The target is the acyl-CoA thioesterase-like N-terminal HotDog domain-containing protein from Maritalea.

Target sequence: MENRLDSAALEALIVEICAPWVQELGIKVLDLGENSARFVMPATEKILRHKGPNGGLVSGQALMAGSDTVSFLALSYLNGRFRNCVTVDMATNFMRPLPEGNVIFDAKVLSNGKRLATTRIDIMAEGSEKVATTSTGVFAYIEE

Starting minibinder sequence: SSLPEEQAEAARIARALNAILAAYAAAADDDDEADPGVDSIDLSASQDDDGDIQYSIRFEFRDGRIPEFLEKFEELQEVLDDFFLR

Predicted complex (target, then binder):
């Protein structure tokens, strides 16, 4: 097993490298697997929609930002350090609404090469087995 | 709503997003900070096995990541919010 980051180190990366509003999402590490990691985001009033028929549901913006964040955290976990990267491609499917409460991000690293990495993120309400949103990302490392 | 109606609406919103994106790209000739770093945004509607209509969004980036994009380009966020309220 390579030198992998632990939960505390991953959470410290959020504080060190993420924009303040991303830090305010409150993402915490739940579980670390062989090529996967699970995270929780507390969906409170700040990231709930306040308008229209979807009032009180988790905003798509928070889900997309959360998916990007947990992707680089899962990659950093496997790499044993942060490696700076850019998004090449990101696709998100919104299948079911997510209510106020804890939101689970189940991140899987599908590939992690020298220059490119891919992730799959499944998002669900805490305690639910039904995936509400999925996100797939392709990332390019930009460190020399 | 029917799948064709939702597909037509997704296409209409995608045209609005990409028109705004093109305007930002044109402005970026004089100001690199205006460049959103995104080549295109695709929106689609599809039907799952249970007959429910689902929505998807796909970003193709030249540079940057989702959080920076969302923070800097409020006009795009407003159009995306209209899409997500469906």
């Amino acid at each position: 097993m390579e030198n992998r980051l632990d939960s505390a180190a991953l959470e410290a990366l959020i504080v060190e490298i993420c924009a303040p509003w991303v830090q305010e999402l409150g993402i915490k590490v739940l579980d670390l697997g062989e090529n996967s990691a699970r995270f929780v985001m507390p969906a409170t009033e700040k990231i709930l929609r306040h308008k229209g028929p979807n009032g009180g549901l988790v905003s798509g913006q928070a889900l997309m930002a959360g998916s990007d964040t947990v992707s680089f955290l899962a990659l950093s976990y496997l790499n044993g350090r942060f490696r700076n990267c850019v998004t090449v491609d990101m696709a998100t499917n919104f299948m079911r609404p997510l209510p106020e409460g804890n939101v689970i991000f189940d991140a899987k690293v599908l590939s992690n090469g020298k220059r490119l990495a891919t992730t799959r993120i499944d998002i669900m309400a805490e305690g639910s087995e039904k995936v509400a949103t999925t996100s797939t990302g392709v990332f390019a490392y930009i460190e020399e | 709503s029917s799948l064709p109606e939702e597909q037509a609406e997704a296409a209409r919103i995608a045209r609005a997003l990409n028109a705004i994106l093109a305007a930002y790209a044109a402005a970026a000739d004089d100001d690199d900070e205006a460049d959103p770093g995104v080549d295109s945004i695709d929106l689609s509607a599809s039907q799952d096995d249970d007959g429910d209509i689902q929505y998807s969004i796909r970003f193709e980036f030249r540079d940057g990541r989702i959080p920076e994009f969302l923070e800097k380009f409020e006009e795009l966020q407003e159009v995306l919010d209209d899409f997500f309220l469906r």

All structures and binding outcomes here are computed, and none is measured in an experiment.

## Candidate 1: E60K

Binder E60, on the second strand, sits near target D89, putting two negative charges side by side. Basically, E60K pushes predicted binding upward. The lysine only grazes target V88 and D89, so the gain probably comes from removing repulsion more than from making a new interaction. This candidate becomes the template, the best design so far, on which further changes are made.

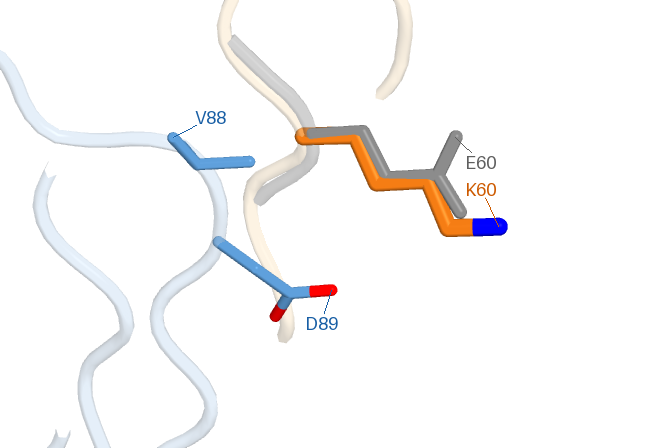
E60K beside target V88 and D89, with the old side chain in gray, the new one in orange and target residues in blue. The close-ups each come from a single predicted structure, whose polar contacts are dashed; some don't hold up in repeat predictions, and the text doesn't count them.

## Candidate 2: F59R+G64K

Binder F59 rests against target M64 and shares a backbone hydrogen bond with target M90. Binder G64, in the following loop, pairs its backbone with target T87. The modelled interface after F59R+G64K is plausibly far less stable, and the template stays.

The binder can no longer be placed reliably, so its new contacts are unknown. Arginine may bring charge into a nonpolar patch, or lysine may resist a loop shape that glycine allows.

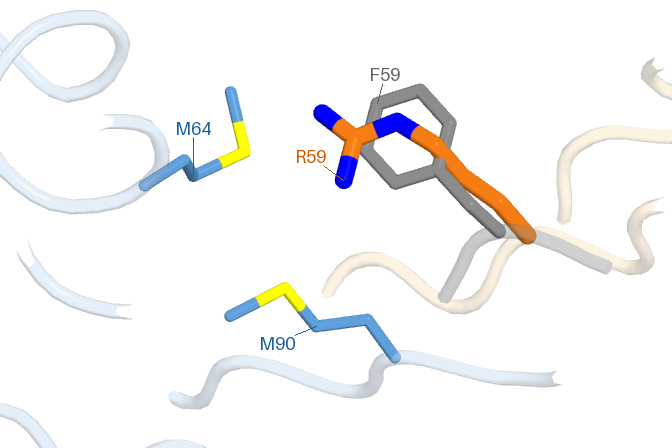
F59R near target M64 and M90, with the variant laid onto the earlier design's pose.

## Candidate 3: D63S+I66L

Binder D63, in the loop, brushes target V86, while binder I66 opens the second helix against target M64, D68 and M90. D63S+I66L seems to enhance predicted affinity, and both changes enter the template.

S63 has no lasting target contact, L66 keeps the isoleucine's neighbors, and binder R65 loses its packing against target D68 while retaining their salt bridge. Leucine may fit better, or removing an acid may suit this acidic part of the target, but the contacts do not decide between them.

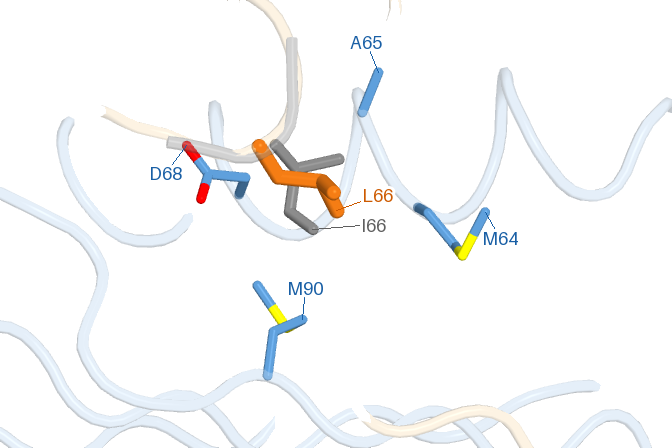
I66L among target M64, A65, D68 and M90.

## Candidate 4: R65D+L66I

Binder R65 forms a salt bridge from the loop to target D68 and lies against target F72 and V86. Binder L66 contacts target M64, D68 and M90. When binding is computed for R65D+L66I, the result is parity with the template, which is kept.

D65 now places a like charge near target D68, while I66 loses target M90 and gains a backbone hydrogen bond to D68. The salt bridge appears dispensable here, although the two changes could be offsetting each other.

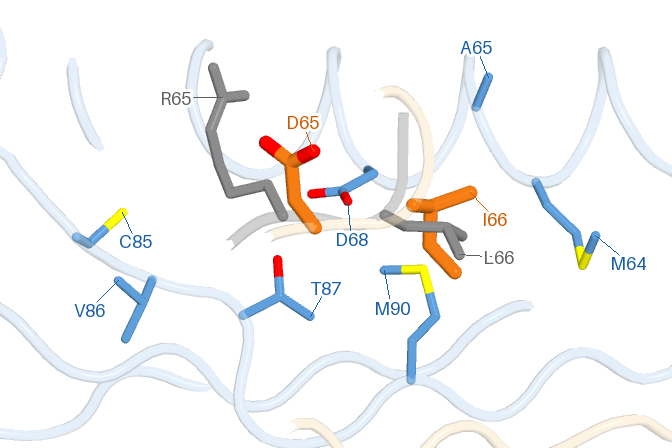
R65D+L66I with target M64, A65, D68, C85, V86, T87 and M90.

## Candidate 5: I57V

Binder I57, on the second strand, pairs its backbone with target T92. Grafting I57V onto the template leaves its predicted grip on the target about the same, and the change is not adopted.

Valine preserves the backbone bond, and elsewhere a hydrogen bond to target Q61 passes from binder D81 to binder Q77. Both valine and isoleucine are beta-branched and favor strands, which probably explains the tolerance.

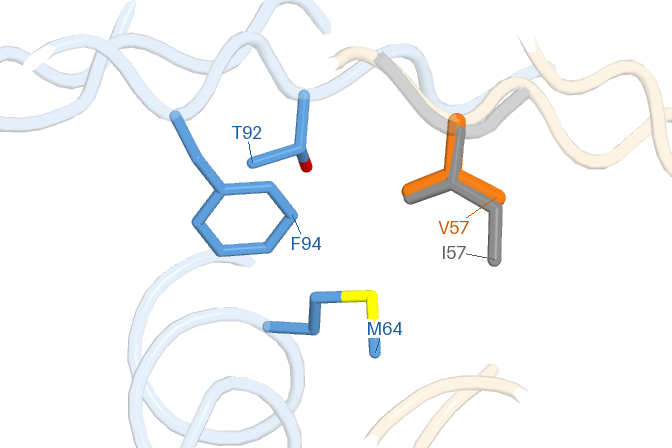
I57V near target M64, T92 and F94.

## Candidate 6: L70M

Binder L70, on the second helix, leans against target W21. L70M pushes predicted binding downward, so leucine stays. The methionine contacts target Q61 instead of the tryptophan. A branched leucine may cover the aromatic ring better than a flexible, unbranched chain, even though both are hydrophobic and similar in size.

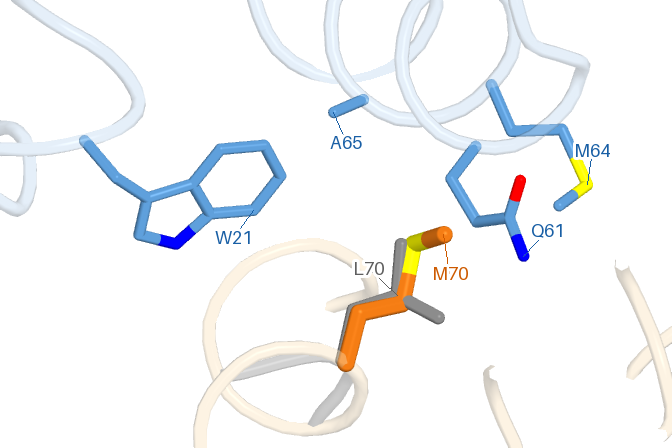
L70M with target W21, Q61, M64 and A65.

## Candidate 7: L85G

Binder L85, in the C-terminal tail, lies against target R49. The modelled interface after L85G is plausibly as stable as before, and the template keeps its leucine. Glycine makes only glancing contact with target R49, P53 and N54. Since the whole side chain can go at no clear cost, it probably contributes little in this template.

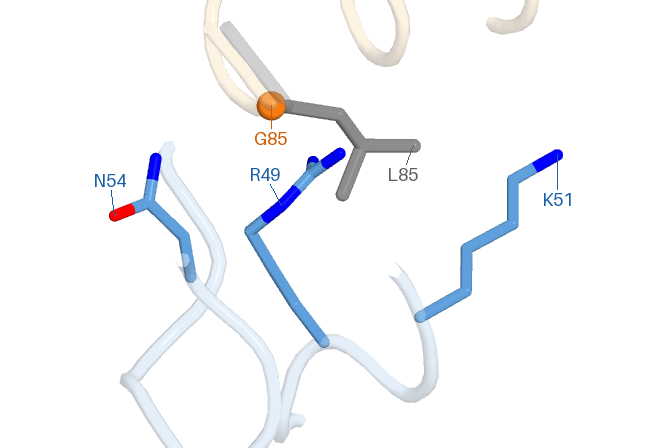
L85G near target R49, K51 and N54.

## Candidate 8: I57L+F61E

Both positions lie on the binder's second strand. I57 pairs its backbone with target T92, while F61 does so with target V88 and also rests against target T87 and V88. I57L+F61E seems to diminish predicted affinity sharply, and neither change is kept.

No dependable bound arrangement emerges. Replacing an aromatic ring with an acid near the target strand that carries D89 is a plausible cause, but the loss of beta-branching at binder position 57 could also contribute.

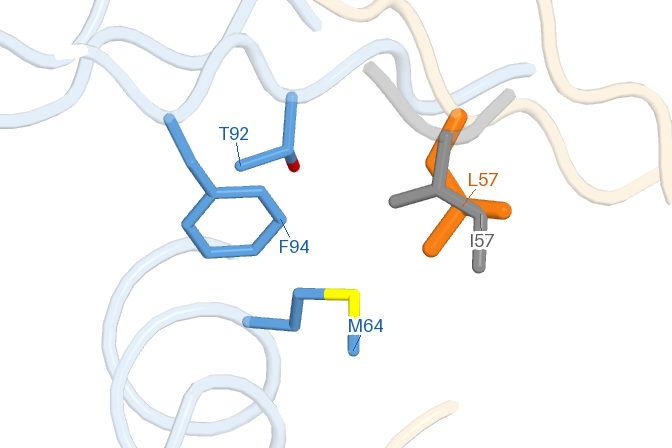
I57L with target M64, T92 and F94.

## Candidate 9: R65Y+F84E

Binder R65 pairs its charge with target D68 and touches target F72 and V86. Binder F84, in the tail, nestles among target G60, Q61, M64 and F94, with a backbone hydrogen bond to target R49. Computed binding for R65Y+F84E shows a large loss relative to the template, which stands.

Y65 only skims the target surface. E84 trades the ring's contacts for a hydrogen bond to the backbone of target G60, and binder L85 slips off target R49. A charge in a largely nonpolar site is the likely problem, though neither change is tested alone.

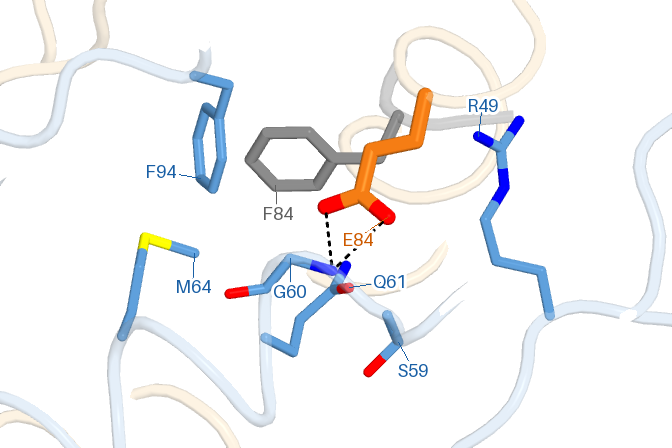
F84E among target R49, S59, G60, Q61, M64 and F94.

## Candidate 10: Q47E+L66F+P67S

Binder Q47, on the first strand, has no consistent target contact. At the start of the binder's second helix, L66 meets target M64, D68 and M90, and P67 meets target V22, A65 and D68. Grafting Q47E+L66F+P67S onto the template loosens its predicted grip, so the set is dropped.

E47 remains unengaged. F66 adds target A65 and a backbone hydrogen bond to target T87, while S67 exchanges proline's packing for a backbone hydrogen bond to target D68. Binder R65 gives up its salt bridge and target V86, bonding to target N84 instead. The bulkier ring may displace the loop, or serine may cover too little surface.

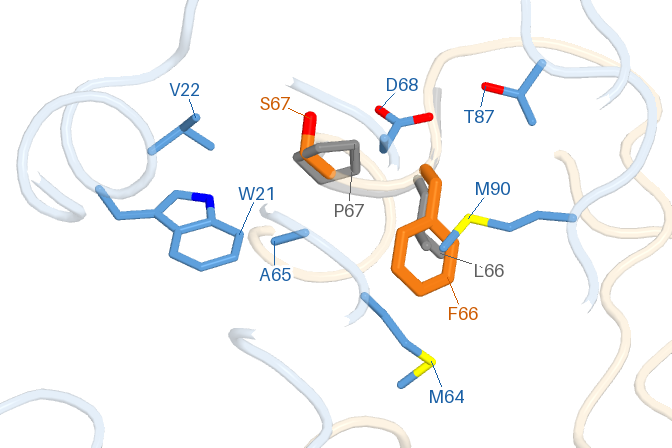
L66F+P67S with target W21, V22, M64, A65, D68, T87 and M90.

## Candidate 11: F61V+P67L+R86L

Binder F61 lies over target T87 and V88, binder P67 touches target V22, A65 and D68, and the binder's terminal R86 grazes target N54. Basically, F61V+P67L+R86L pushes predicted binding downward, and the template is unchanged.

V61 keeps its backbone bond to target V88 but loses the packing there. L67 retains proline's partners, and L86 just reaches target F94. Despite some new contacts elsewhere, binder L66 comes away from target M64 and D68, and binder R65 loses its salt bridge. Poorer seating of the helix start may explain the loss.

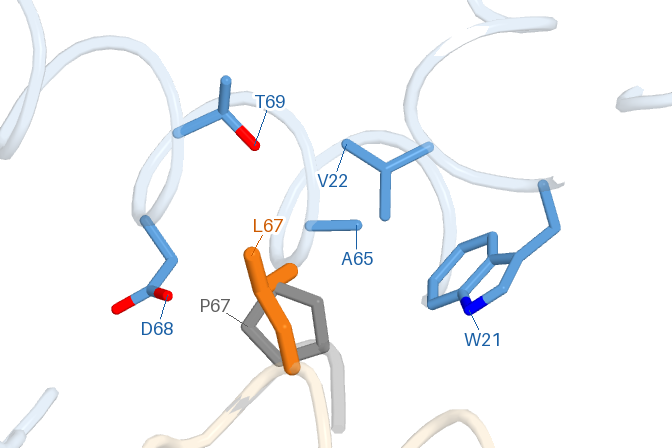
P67L beside target W21, V22, A65, D68 and T69.

## Candidate 12: P67N+Q77L+R86F

Binder P67 sits against target V22, A65 and D68. Farther along the helix, binder Q77 brushes target Q61, and binder R86 lightly contacts target N54. The modelled interface after P67N+Q77L+R86F is plausibly more stable, and all three changes join the template.

N67 fits against target W21, A65 and D68, and hydrogen-bonds to target D68, T69 and the A65 backbone. L77 settles on target Q61. F86 meets target F94 and makes a backbone hydrogen bond to target R49. Nearby contacts shift as well: binder R65 bonds to the backbone of target C85, and binder F84 leaves target M64. Each new residue could help, but this candidate cannot divide the credit.

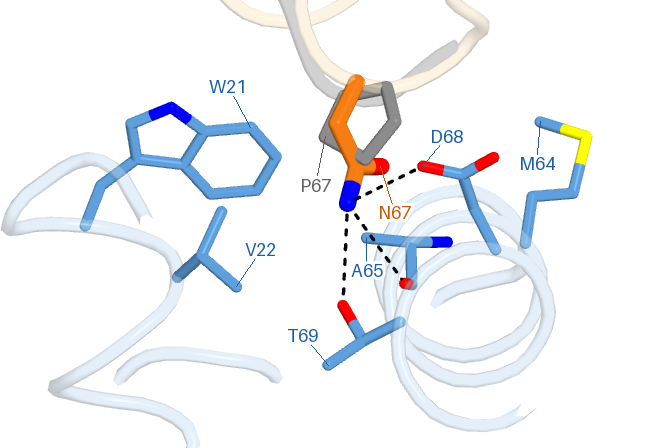
P67N among target W21, V22, M64, A65, D68 and T69.

## Candidate 13: I57A

In this template, binder I57 touches target F94 as well as pairing with the backbone of target T92. I57A seems to diminish predicted affinity, so isoleucine remains.

Alanine keeps the backbone bond but loses the F94 contact, and renewed packing of binder F84 against target G60 and M64 does not compensate. Given the earlier tolerance of valine, the position probably needs some nonpolar bulk and a preference for strand geometry.

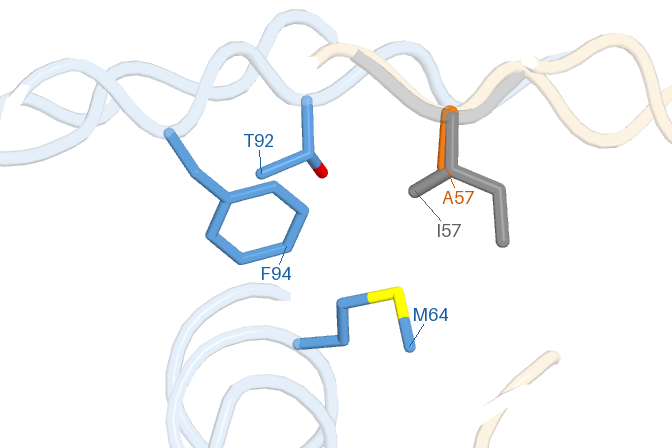
I57A near target M64, T92 and F94.

## Candidate 14: F86R

Binder F86 rests on target F94, with its backbone hydrogen-bonded to target R49. When binding is computed for F86R, which restores the starting residue, the result is a loss relative to the template.

The arginine finds no stable partner on the target, although binder D81 gains a salt bridge to target R49. This single reversal isolates a contribution from F86, probably through aromatic packing that anchors the tail. Phenylalanine is retained.

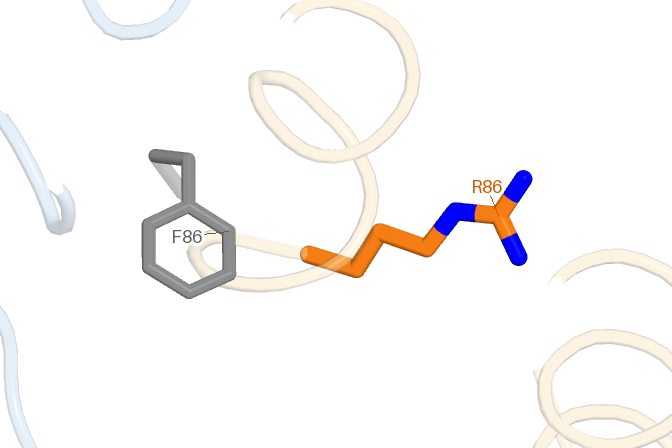
F86R with the old binder laid onto the new pose and no target residue close enough to draw.

## Candidate 15: L66I+L85V

Binder L66 contacts target M64, D68 and M90 and bonds through its backbone to target T87. Binder L85 now lies against target N54, with a backbone hydrogen bond to target R49. Grafting L66I+L85V onto the template loosens its predicted grip, so both leucines stay.

I66 loses target M64 and T87, and V85 only brushes target N54. Beta-branching may fit poorly at either site. Earlier candidates tolerate L66I and L85G, so the cost may depend on the helix and tail contacts that have formed since.

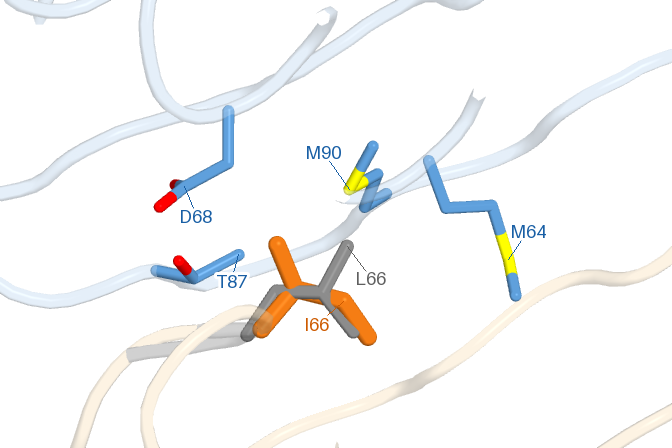
L66I with target M64, D68, T87 and M90.

## Candidate 16: N67V+F86R

Binder N67 hydrogen-bonds to target A65, D68 and T69 and touches target W21, while binder F86 engages target F94 and R49. N67V+F86R pushes predicted binding downward and is set aside.

V67 sits against target V22, A65 and D68 but has no side-chain group for hydrogen bonding, and R86 merely grazes target N54. The missing bonds may matter, but F86R is already unfavorable alone, so valine's own cost is unresolved.

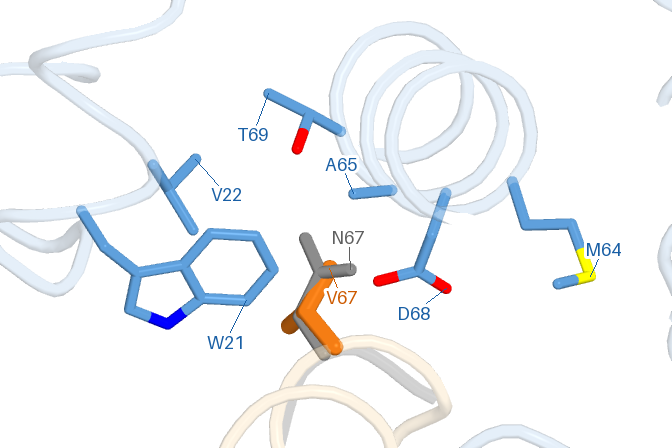
N67V among target W21, V22, M64, A65, D68 and T69.

## Candidate 17: G64F+N67S+F86R

Binder G64 pairs its backbone with target T87, binder N67 bonds to target A65, D68 and T69, and binder F86 contacts target F94 and R49. The modelled interface after G64F+N67S+F86R is plausibly much less stable, and the template stands.

The binder's placement is too uncertain to assign contacts. The loss exceeds that of F86R alone, and both candidates that replace G64 lose a defined binding arrangement. This suggests that the loop needs glycine, although that position is never changed by itself.

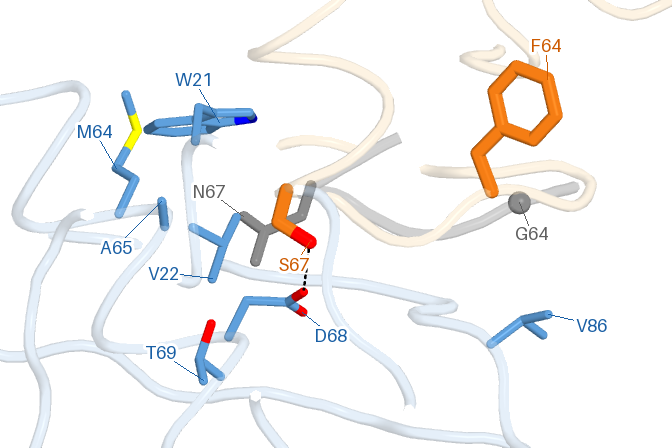
G64F+N67S with target W21, V22, M64, A65, D68, T69 and V86.

## Candidate 18: R65V+D81S

Binder R65 hydrogen-bonds to the backbone of target C85, and binder D81, late in the second helix, bonds through its own backbone to target R49. R65V+D81S seems to diminish predicted affinity, and neither change is kept.

Both bonds disappear, leaving V65 in faint contact with target C85, V86 and T87, and S81 with target R49. Either loss could be responsible. The earlier tolerance of R65D cautions against blaming the loss of positive charge alone.

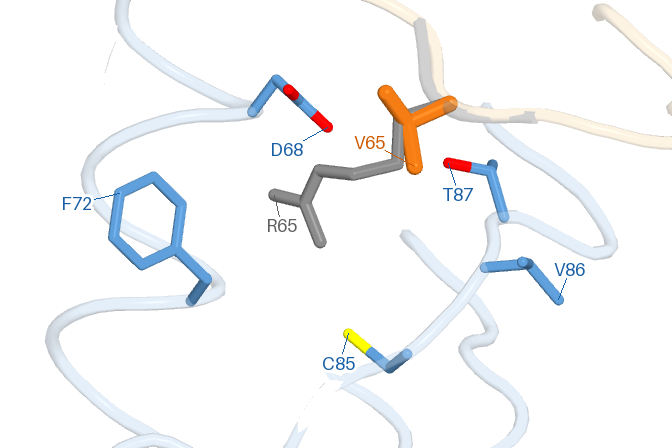
R65V near target D68, F72, C85, V86 and T87.

## Candidate 19: Q47E+E74S

Binder Q47 has no persistent target contact, and binder E74, midway along the second helix, lightly touches target Q61. Computed binding for Q47E+E74S shows a gain over the template, and both changes are adopted.

E47 still has no regular partner on the target. S74 makes a backbone hydrogen bond to target Q61, and binder F84 gains one to target N54. The smaller serine may let the helix sit closer, though an indirect effect of Q47E cannot be excluded.

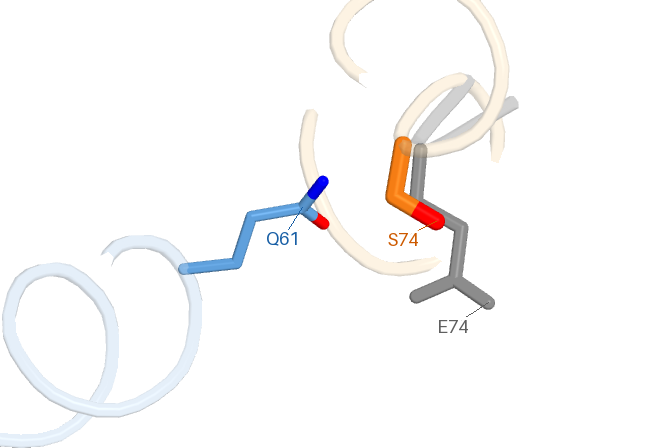
E74S beside target Q61.

## The resulting design

Candidate 19 is the best design overall, with a confidently modelled interface and predicted binding far better than at the start. It carries Q47E+E60K+D63S+I66L+P67N+E74S+Q77L+R86F.

Final sequence: SSLPEEQAEAARIARALNAILAAYAAAADDDDEADPGVDSIDLSASEDDDGDIQYSIRFKFRSGRLNEFLEKFSELLEVLDDFFLF

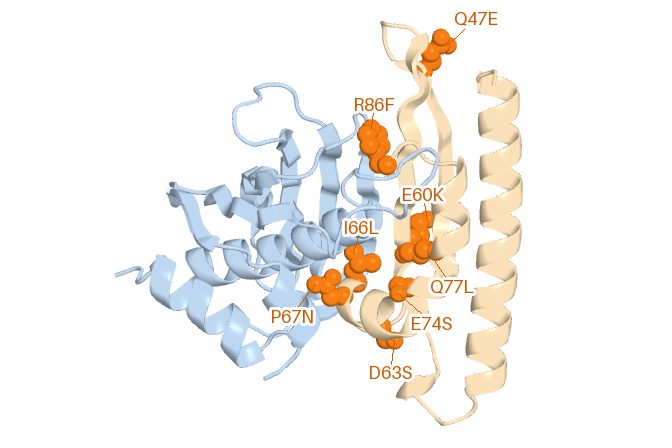
The whole final complex, with the target in pale blue, the binder in pale orange and side chains that differ from the start as orange spheres.

## What the target wants

The predictions favor a binder strand that pairs with the target's strand, joining the backbones of binder Y55, I57, F59 and F61 to target F94, T92, M90 and V88, respectively. Binder position 57 suits isoleucine or valine, and position 60 does better with lysine than with an acid facing target D89. Binder F59, F61 and G64 are best retained, although that evidence comes from combined changes.

On the binder's second helix, the predictions favor leucine at 70 against target W21. With less certainty about each residue's share, they also favor leucine at 66 against target M64 and M90, asparagine at 67 bonding to target D68 and T69, and a small serine at 74 and nonpolar leucine at 77 beside target Q61. In the tail, they favor phenylalanine at 86 against target F94.

The clearest binder changes to avoid are I57A, L70M and F86R, each of which lowers predicted binding alone. The largest predicted losses come from combinations that put a charge in place of binder F59, F61 or F84, or a large side chain in place of binder G64.